Engineer: The target is an N-acetyltransferase domain-containing protein: MTDGRGELIDKADENRFEQDFNSEGGAGQVWADYAVRGDARMILHVEADHALRGSGAAGRFMQALAERARETGMKLYPQCSYAVAWHKRHPDYDDVLA
The starting antibody Fv, numbered sequentially along its heavy (HC) and light (LC) chains, is: VH: QVQLQESGPGLVKPSETLSLTCTVSGFSVSEAIWHWVRQAPGKGLEWLGVIYIAGVTDYNTPFTSRLTISVDTSKNQFSLKLSSVTAADTAVYYCARLDPATLDHWGQGTLVTVSS VL: EIVLTQSPDFQSVTPKEKVTITCRASQSVGTAVHWYQQKPDQSPKLLIKHTSTLQSGIPSRFSGSGSGTDFTLTINSLEAEDAATYYCQQYAYIPWTFGQGTKLEIK

A model of the two together, with the target as the first chain:
Amino acid sequence: MTDGRGELIDKADENRFEQDFNSEGGAGQVWADYAVRGDARMILHVEADHALRGSGAAGRFMQALAERARETGMKLYPQCSYAVAWHKRHPDYDDVLA
Amino acid sequence: QVQLQESGPGLVKPSETLSLTCTVSGFSVSEAIWHWVRQAPGKGLEWLGVIYIAGVTDYNTPFTSRLTISVDTSKNQFSLKLSSVTAADTAVYYCARLDPATLDHWGQGTLVTVSS
Amino acid sequence: EIVLTQSPDFQSVTPKEKVTITCRASQSVGTAVHWYQQKPDQSPKLLIKHTSTLQSGIPSRFSGSGSGTDFTLTINSLEAEDAATYYCQQYAYIPWTFGQGTKLEIK
Repeated sequence: MTDGRGELIDKADENRFEQDFNSEGGAGQVWADYAVRGDARMILHVEADHALRGSGAAGRFMQALAERARETGMKLYPQCSYAVAWHKRHPDYDDVLA
Repeated sequence: QVQLQESGPGLVKPSETLSLTCTVSGFSVSEAIWHWVRQAPGKGLEWLGVIYIAGVTDYNTPFTSRLTISVDTSKNQFSLKLSSVTAADTAVYYCARLDPATLDHWGQGTLVTVSS
Repeated sequence: EIVLTQSPDFQSVTPKEKVTITCRASQSVGTAVHWYQQKPDQSPKLLIKHTSTLQSGIPSRFSGSGSGTDFTLTINSLEAEDAATYYCQQYAYIPWTFGQGTKLEIK
């Protein structure tokens, strides 16, 4: 299928981005909790269900989120350790940073 | 296992700077988002501000000109400075880790009285 | 800034009764609301996160509901130890804000 992942969903009524994945360890979600700061989204935490550990799902989630930000003009402000580290490793997405 | 403890002077003179430190144990101060909240005697909770992992800060609107929150990674601490205090700044001050996706941890609180 | 208005400010309640505390936001905050309990001379304690998710270790008699602008904390069978002040908090928008608090006393 599409590498075992669902579409990235902005659940604005829960202040979270989420995406479903299937992996050899099972099905699960990756999500990012955010707060709204003007036209930016402060990424406060990124977490994956245990079944997705070591599957690369969190990295694929971060890329999908960065692509969505680029497409929509939304700005991201990474403020948790995972999101900060991911963006340091992917400077070609610096254009989406607030 | 994560523990927070506020420390600093309990009495501060009007017009001076209130300075508090929160010592973090069981967790690295550089890996979380940290808040200061206060509570005037007999009143409700008031959010003061936050410092994020990257060192960016946000302050509640009334405090933007007087409040500084900072981190000292070598001591595993974060701190609050509130300048030009008045009696209205008398409160119990709490440090906290208030992350919607992680554990809720508050310090015990420390009373700061602003009085001549 | 989002203003949260709790109701009532104070309530004297009898053990075993059902208690309802409301929190109204000045604009929609989705489901981004937490509830805290604070006993005299203690730090606040998280009870309910994300409107309705019970924090680990909190008795099942506590529950939360709501969305948008109207939120409710319910204590289904009040116990004496539930005498405290309760606060709602929104985290949808910076700056984060608390309600003014609701004090429950046991009668």

Analyst: All structures and binding effects here come from computation rather than measurement.

Engineer: What happens when round one changes LC alanine 92 to threonine and LC tyrosine 93 to lysine?

Analyst: The Ala92 backbone hydrogen-bonds to target Asn15 and Val36, and Tyr93 rests against Val36. Predicted binding is sharply reduced. No reliable pose emerges, and neither mutation can be blamed separately.

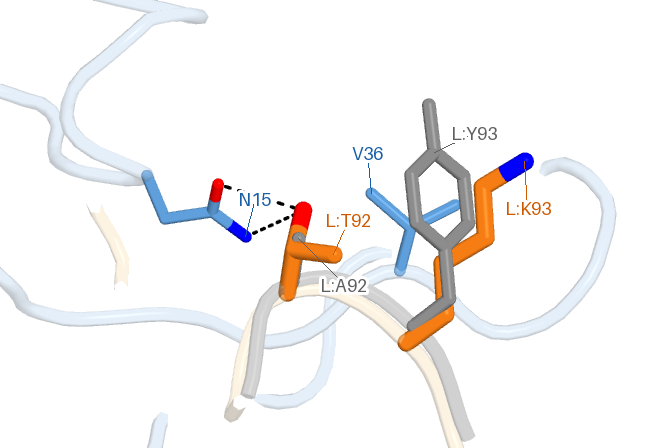
LC alanine 92 to threonine and tyrosine 93 to lysine, with old side chains gray, new ones orange, and target Asn15 and Val36 blue. Throughout, dashed lines are the polar contacts of just the one model drawn; the discussion ignores those that don't recur across predictions.

Engineer: What about HC isoleucine 33 to alanine?

Analyst: Ile33 lies against target Gln79. Predicted binding is essentially unchanged. Alanine only grazes Gln79, suggesting that the larger side chain contributes little in this setting.

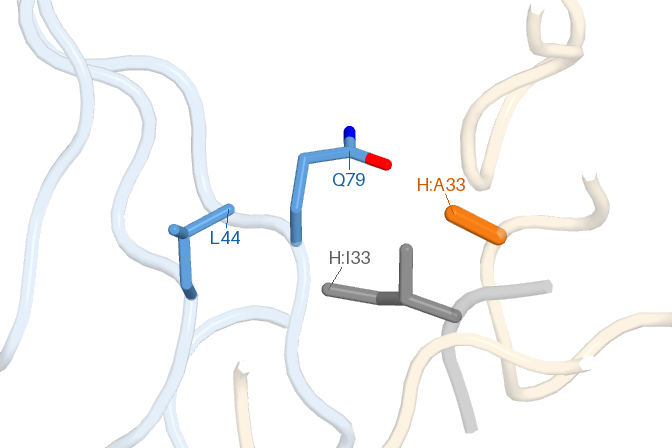
HC isoleucine 33 to alanine, with target Leu44 and Gln79.

Engineer: And HC alanine 54 to serine?

Analyst: Ala54, in CDR-H2, hydrogen-bonds to target Gln79 through its backbone. Predicted binding stays level. Serine also bonds to Gln79, so its hydroxyl apparently offers no net gain.

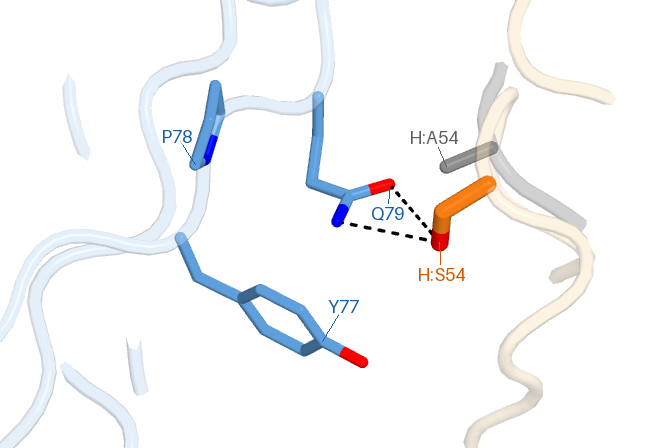
HC alanine 54 to serine, with target Tyr77, Pro78 and Gln79.

Engineer: How does HC tyrosine 52 to arginine fare with LC alanine 92 to serine?

Analyst: Tyr52 contacts target Met42 and Gln79, while Ala92 bonds to target Asn15 and Val36. The pair is predicted to weaken binding greatly. Its pose is uncertain. A charge beside the nonpolar Met42 could be costly, but the arginine's effect is not isolated.

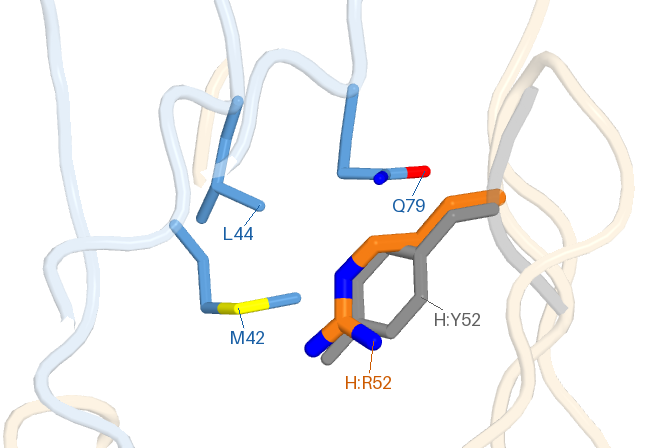
HC tyrosine 52 to arginine, overlaid on the baseline pose with target Met42, Leu44 and Gln79.

Engineer: What does HC aspartate 58 to serine do?

Analyst: Asp58 sits against target Arg37 and forms a salt bridge with it. Predicted binding is reduced. There is no dependable pose, but losing the charge pairing is a plausible cost for the small, neutral serine.

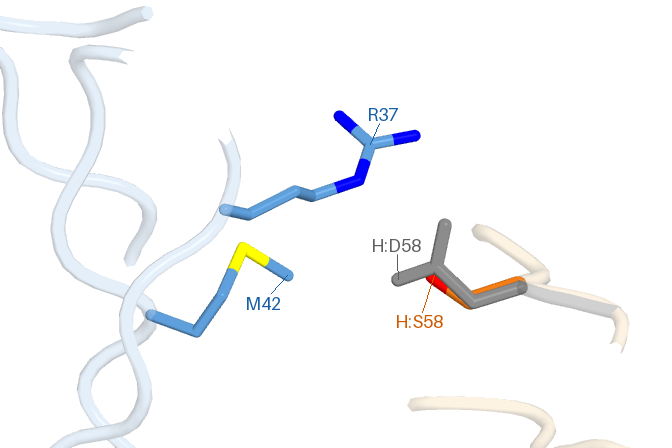
HC aspartate 58 to serine, overlaid on the baseline pose with target Arg37 and Met42.

Engineer: How about HC tyrosine 52 to phenylalanine plus HC valine 56 to asparagine?

Analyst: Tyr52 meets target Met42 and Gln79, and Val56 skims target Arg37, Tyr77 and Gln79. Predicted binding is about the same. Phe52 keeps both ring contacts, while Asn56 lies against Tyr77 and hydrogen-bonds to it and Gln79. Those bonds may only repay the cost of removing water from the amide.

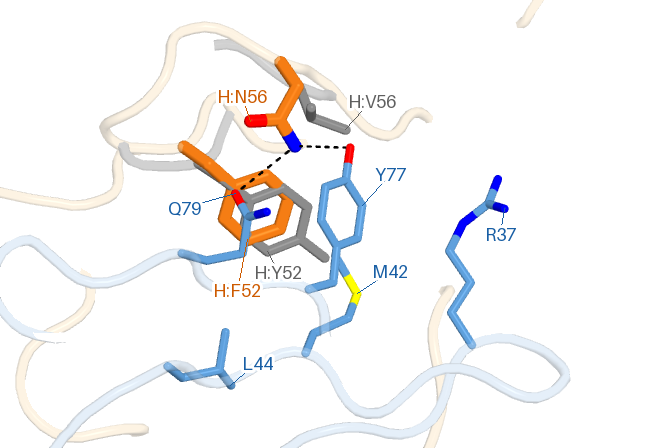
HC tyrosine 52 to phenylalanine and valine 56 to asparagine, with target Met42, Tyr77 and Gln79.

Engineer: What follows from LC glycine 30 to tyrosine?

Analyst: Gly30, in CDR-L1, brushes target Asp13. Predicted binding is greatly reduced. The variant cannot be placed reliably. Perhaps the ring crowds the target loop, or glycine's flexibility helps neighboring LC Thr31 make its backbone bond to Asp13.

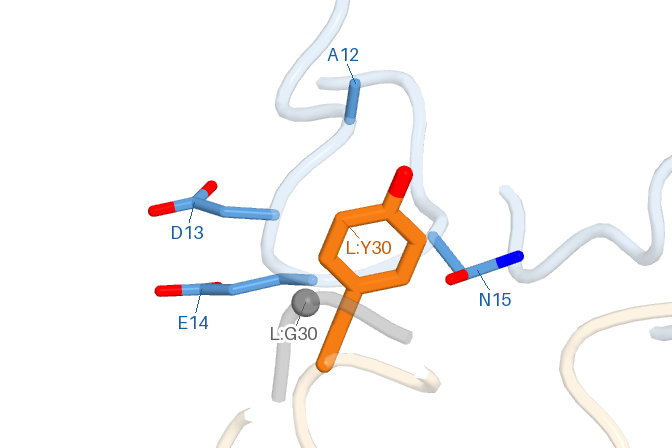
LC glycine 30 to tyrosine, with target Ala12 through Asn15.

Engineer: And HC tyrosine 52 to phenylalanine alone?

Analyst: Tyr52 leans on target Met42 and Gln79. Removing its hydroxyl leaves predicted binding about unchanged. Phenylalanine reaches the same residues, so the hydroxyl seems dispensable.

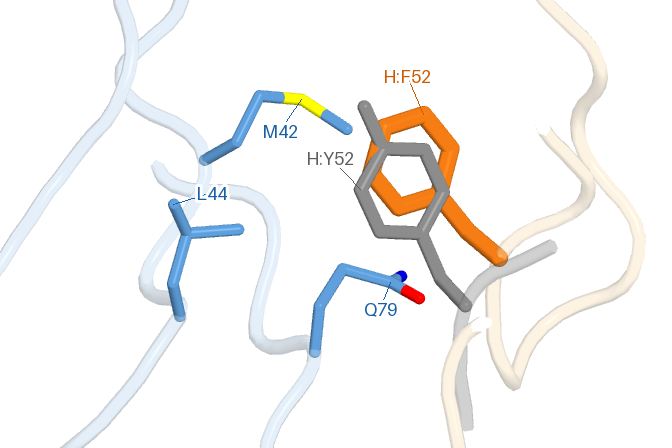
HC tyrosine 52 to phenylalanine, with target Met42, Leu44 and Gln79.

Engineer: What comes of HC alanine 54 to tyrosine?

Analyst: Ala54 has its backbone bond to target Gln79. Predicted binding holds steady. Tyrosine instead rests on Val84 in a target helix, possibly trading one interaction for another of similar worth.

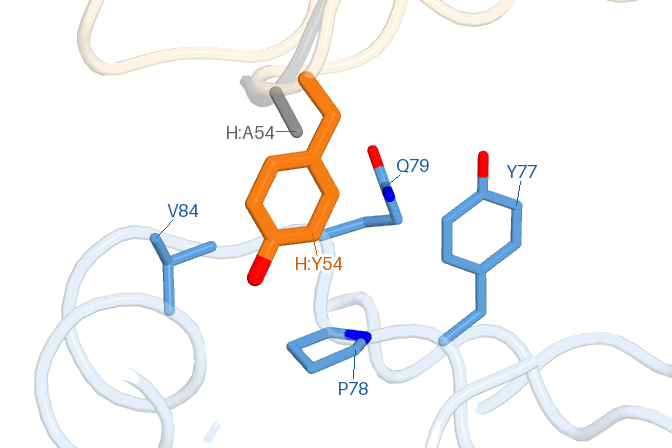
HC alanine 54 to tyrosine, with target Gln79 and Val84.

Engineer: What if HC tyrosine 52 to phenylalanine accompanies HC threonine 102 to leucine?

Analyst: Tyr52 touches target Met42 and Gln79, whereas Thr102 has no lasting target contact. Predicted binding is effectively unchanged, so the starting design remains the baseline. Phe52 adds contact with target Tyr77, and the HC Ile53 backbone bonds to that residue, without evident benefit. Leu102 also finds no steady partner.

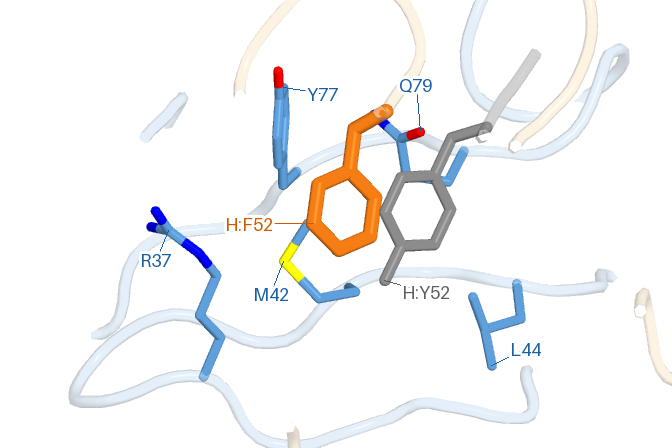
HC tyrosine 52 to phenylalanine, with target Met42, Tyr77 and Gln79.

Engineer: How does HC alanine 101 to threonine fare?

Analyst: Ala101, in CDR-H3, just reaches target His45. Predicted binding is improved, and the mutation joins the baseline. Thr101 settles against Asp33 on a target strand, probably filling space that alanine leaves open.

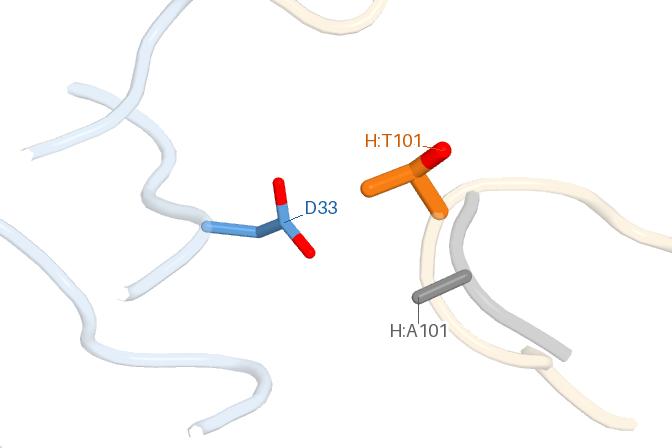
HC alanine 101 to threonine beside target Asp33, with the earlier binder overlaid on the variant's pose.

Engineer: And LC tyrosine 91 to serine?

Analyst: Tyr91 makes only glancing contact with target Tyr34 and Ala35. The mutation is predicted to strengthen binding and is carried forward. Serine touches them just as lightly, but contacts shift elsewhere. HC Val56 moves its packing from target Tyr77 to Gln79, HC Leu98 replaces LC Trp96 against target Leu44, and HC Asp58 loses packing against target Arg37 while keeping the salt bridge. Removing the ring may let the loops resettle.

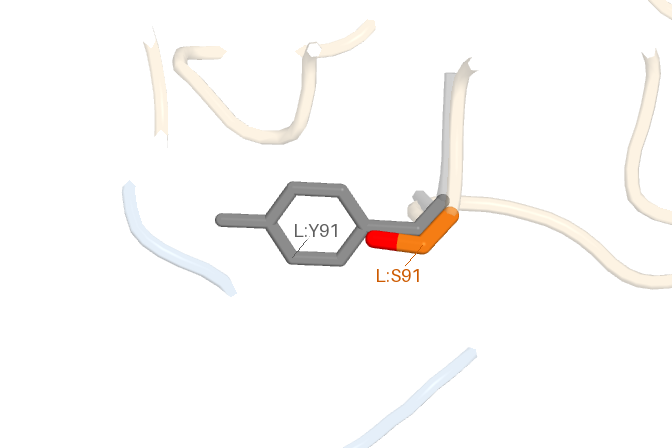
LC tyrosine 91 to serine, with no target residue near enough to draw.

Engineer: What about HC threonine 101 to asparagine?

Analyst: Thr101 rests against target Asp33. Predicted binding is reduced, so threonine stays. Asn101 keeps that contact and adds a hydrogen bond to Asp33, while HC Val56 regains target Tyr77. These contacts do not explain the loss.

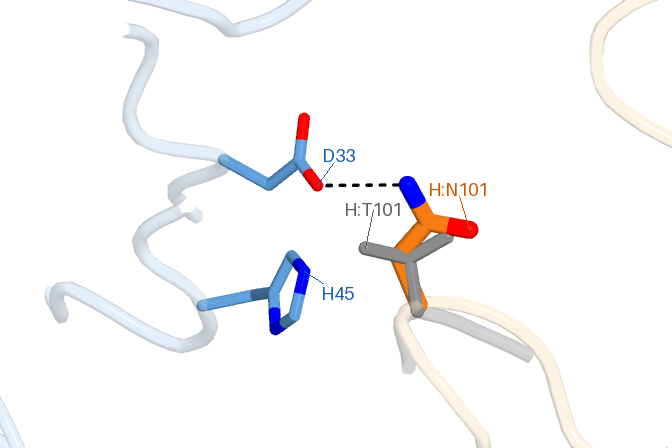
HC threonine 101 to asparagine, with target Asp33 and His45.

Engineer: What happens with HC aspartate 58 to isoleucine and LC alanine 92 to valine?

Analyst: Asp58 pairs with target Arg37, and the Ala92 backbone bonds to target Asn15 and Val36. Together the mutations are predicted to weaken binding severely. No trustworthy pose results. Isoleucine cannot form the salt bridge, and valine's branching near the backbone might disturb those bonds, but either mutation could be responsible.

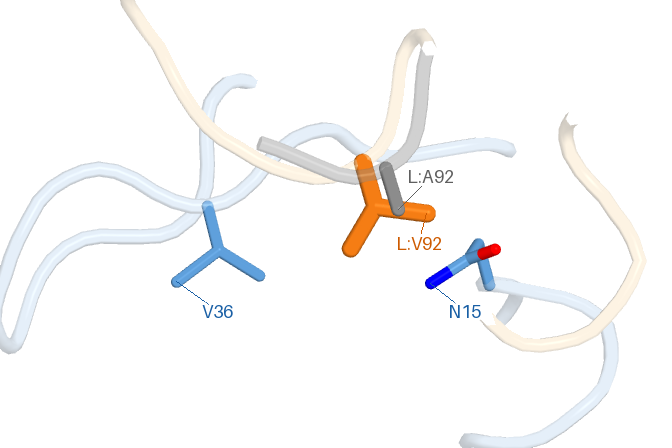
LC alanine 92 to valine, with target Asn15 and Val36.

Engineer: How about HC tyrosine 52 to proline with HC isoleucine 53 to valine?

Analyst: In this baseline, Tyr52 contacts target Met42, Leu44 and Gln79, and Ile53 contacts target Cys80 and Ser81. Predicted binding is improved, and both mutations are kept. Pro52 lies against Gln79, while Val53 touches Ser81 and forms a backbone-to-backbone hydrogen bond with Gln79.

Nearby, HC Ile33 reaches Cys80, HC Asp58 regains packing against target Arg37, and HC Val56 exchanges its Gln79 contact for a backbone bond to target Tyr77. The smaller pair may bring the CDR-H2 backbone closer to the target.

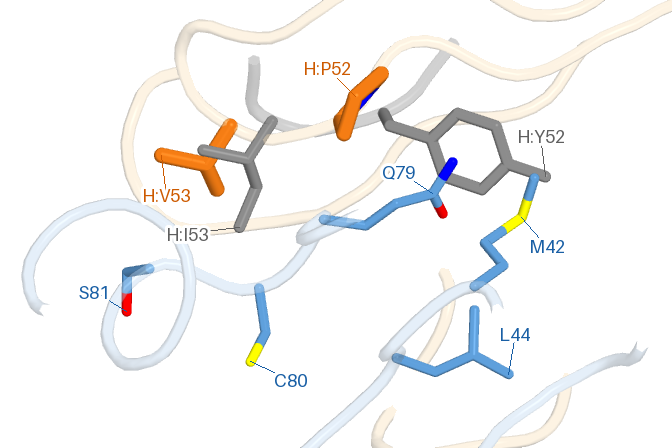
HC tyrosine 52 to proline and isoleucine 53 to valine, with target Met42, Leu44, Gln79, Cys80 and Ser81.

Engineer: And HC proline 52 to glycine with LC alanine 92 to methionine?

Analyst: Pro52 sits against target Gln79, and Ala92 bonds to target Asn15 and Val36. This round is predicted to strengthen binding, and both mutations enter the baseline. Gly52 makes a backbone hydrogen bond to Gln79, and the HC Val56 backbone switches from target Tyr77 to Gln79. Met92 keeps the Val36 bond and loses the Asn15 bond, but lies against target Asp13 and Asn15. Glycine's flexibility and methionine's unbranched reach could each help, though their shares are unknown.

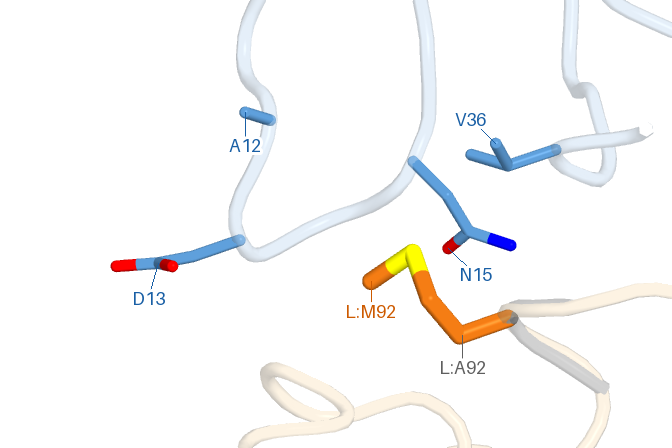
LC alanine 92 to methionine, with target Asp13, Asn15 and Val36.

Engineer: What do HC aspartate 58 to threonine and HC threonine 101 to valine do?

Analyst: Asp58 now contacts target Met42 and Tyr77 as well as its salt-bridge partner Arg37, and Thr101 meets target Asp33. Predicted binding is about unchanged, so the baseline stands. Thr58 touches Arg37 and hydrogen-bonds to Tyr77, perhaps offsetting the lost charge pair, while HC Val56 loses its bond to target Gln79. Val101 still meets Asp33, suggesting that shape matters more there than the hydroxyl.

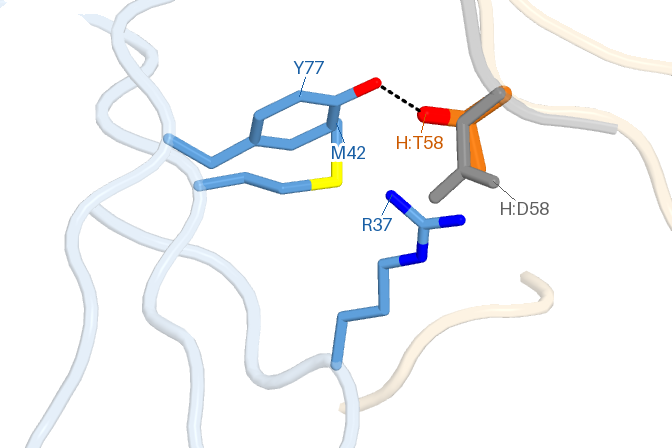
HC aspartate 58 to threonine, with target Arg37, Met42 and Tyr77.

Engineer: Which design ranks best overall?

Analyst: It carries HC Gly52, Val53 and Thr101 with LC Ser91 and Met92, and its predicted binding is greatly improved over the start, with a confidently modelled interface. Its sequence is: VH: QVQLQESGPGLVKPSETLSLTCTVSGFSVSEAIWHWVRQAPGKGLEWLGVIGVAGVTDYNTPFTSRLTISVDTSKNQFSLKLSSVTAADTAVYYCARLDPTTLDHWGQGTLVTVSS VL: EIVLTQSPDFQSVTPKEKVTITCRASQSVGTAVHWYQQKPDQSPKLLIKHTSTLQSGIPSRFSGSGSGTDFTLTINSLEAEDAATYYCQQSMYIPWTFGQGTKLEIK

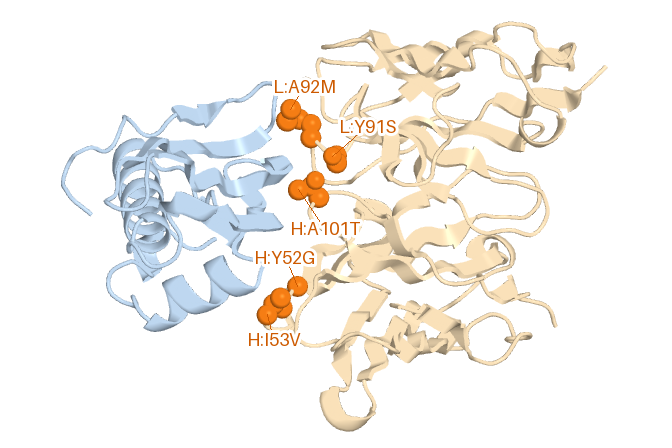
The whole final complex, with the target pale blue, the binder pale orange, and side chains that differ from the start as orange spheres.

Engineer: What does this target want from a binder?

Analyst: The predictions favor backbone hydrogen bonds at two sites. At target Tyr77 and Gln79, they favor a compact CDR-H2 with HC Gly52 and Val53, although each is tested only in a pair. At target Val36 and Asp13, they favor keeping the backbone bonds of LC residues 92, 94 and 31. Methionine fits LC 92, and a small serine is preferred to tyrosine at LC 91.

Among the other side-chain contacts, HC 101 suits a short, branched residue against target Asp33. HC 58 suits aspartate facing target Arg37, with threonine tolerated in one pairing.

The predictions disfavor tyrosine at LC 30, serine at HC 58 and asparagine at HC 101. Arginine at HC 52, isoleucine at HC 58, lysine at LC 93, and threonine, serine or valine at LC 92 are suspect, but only from paired mutations. An extra side-chain hydrogen bond is no guarantee of improved predicted binding.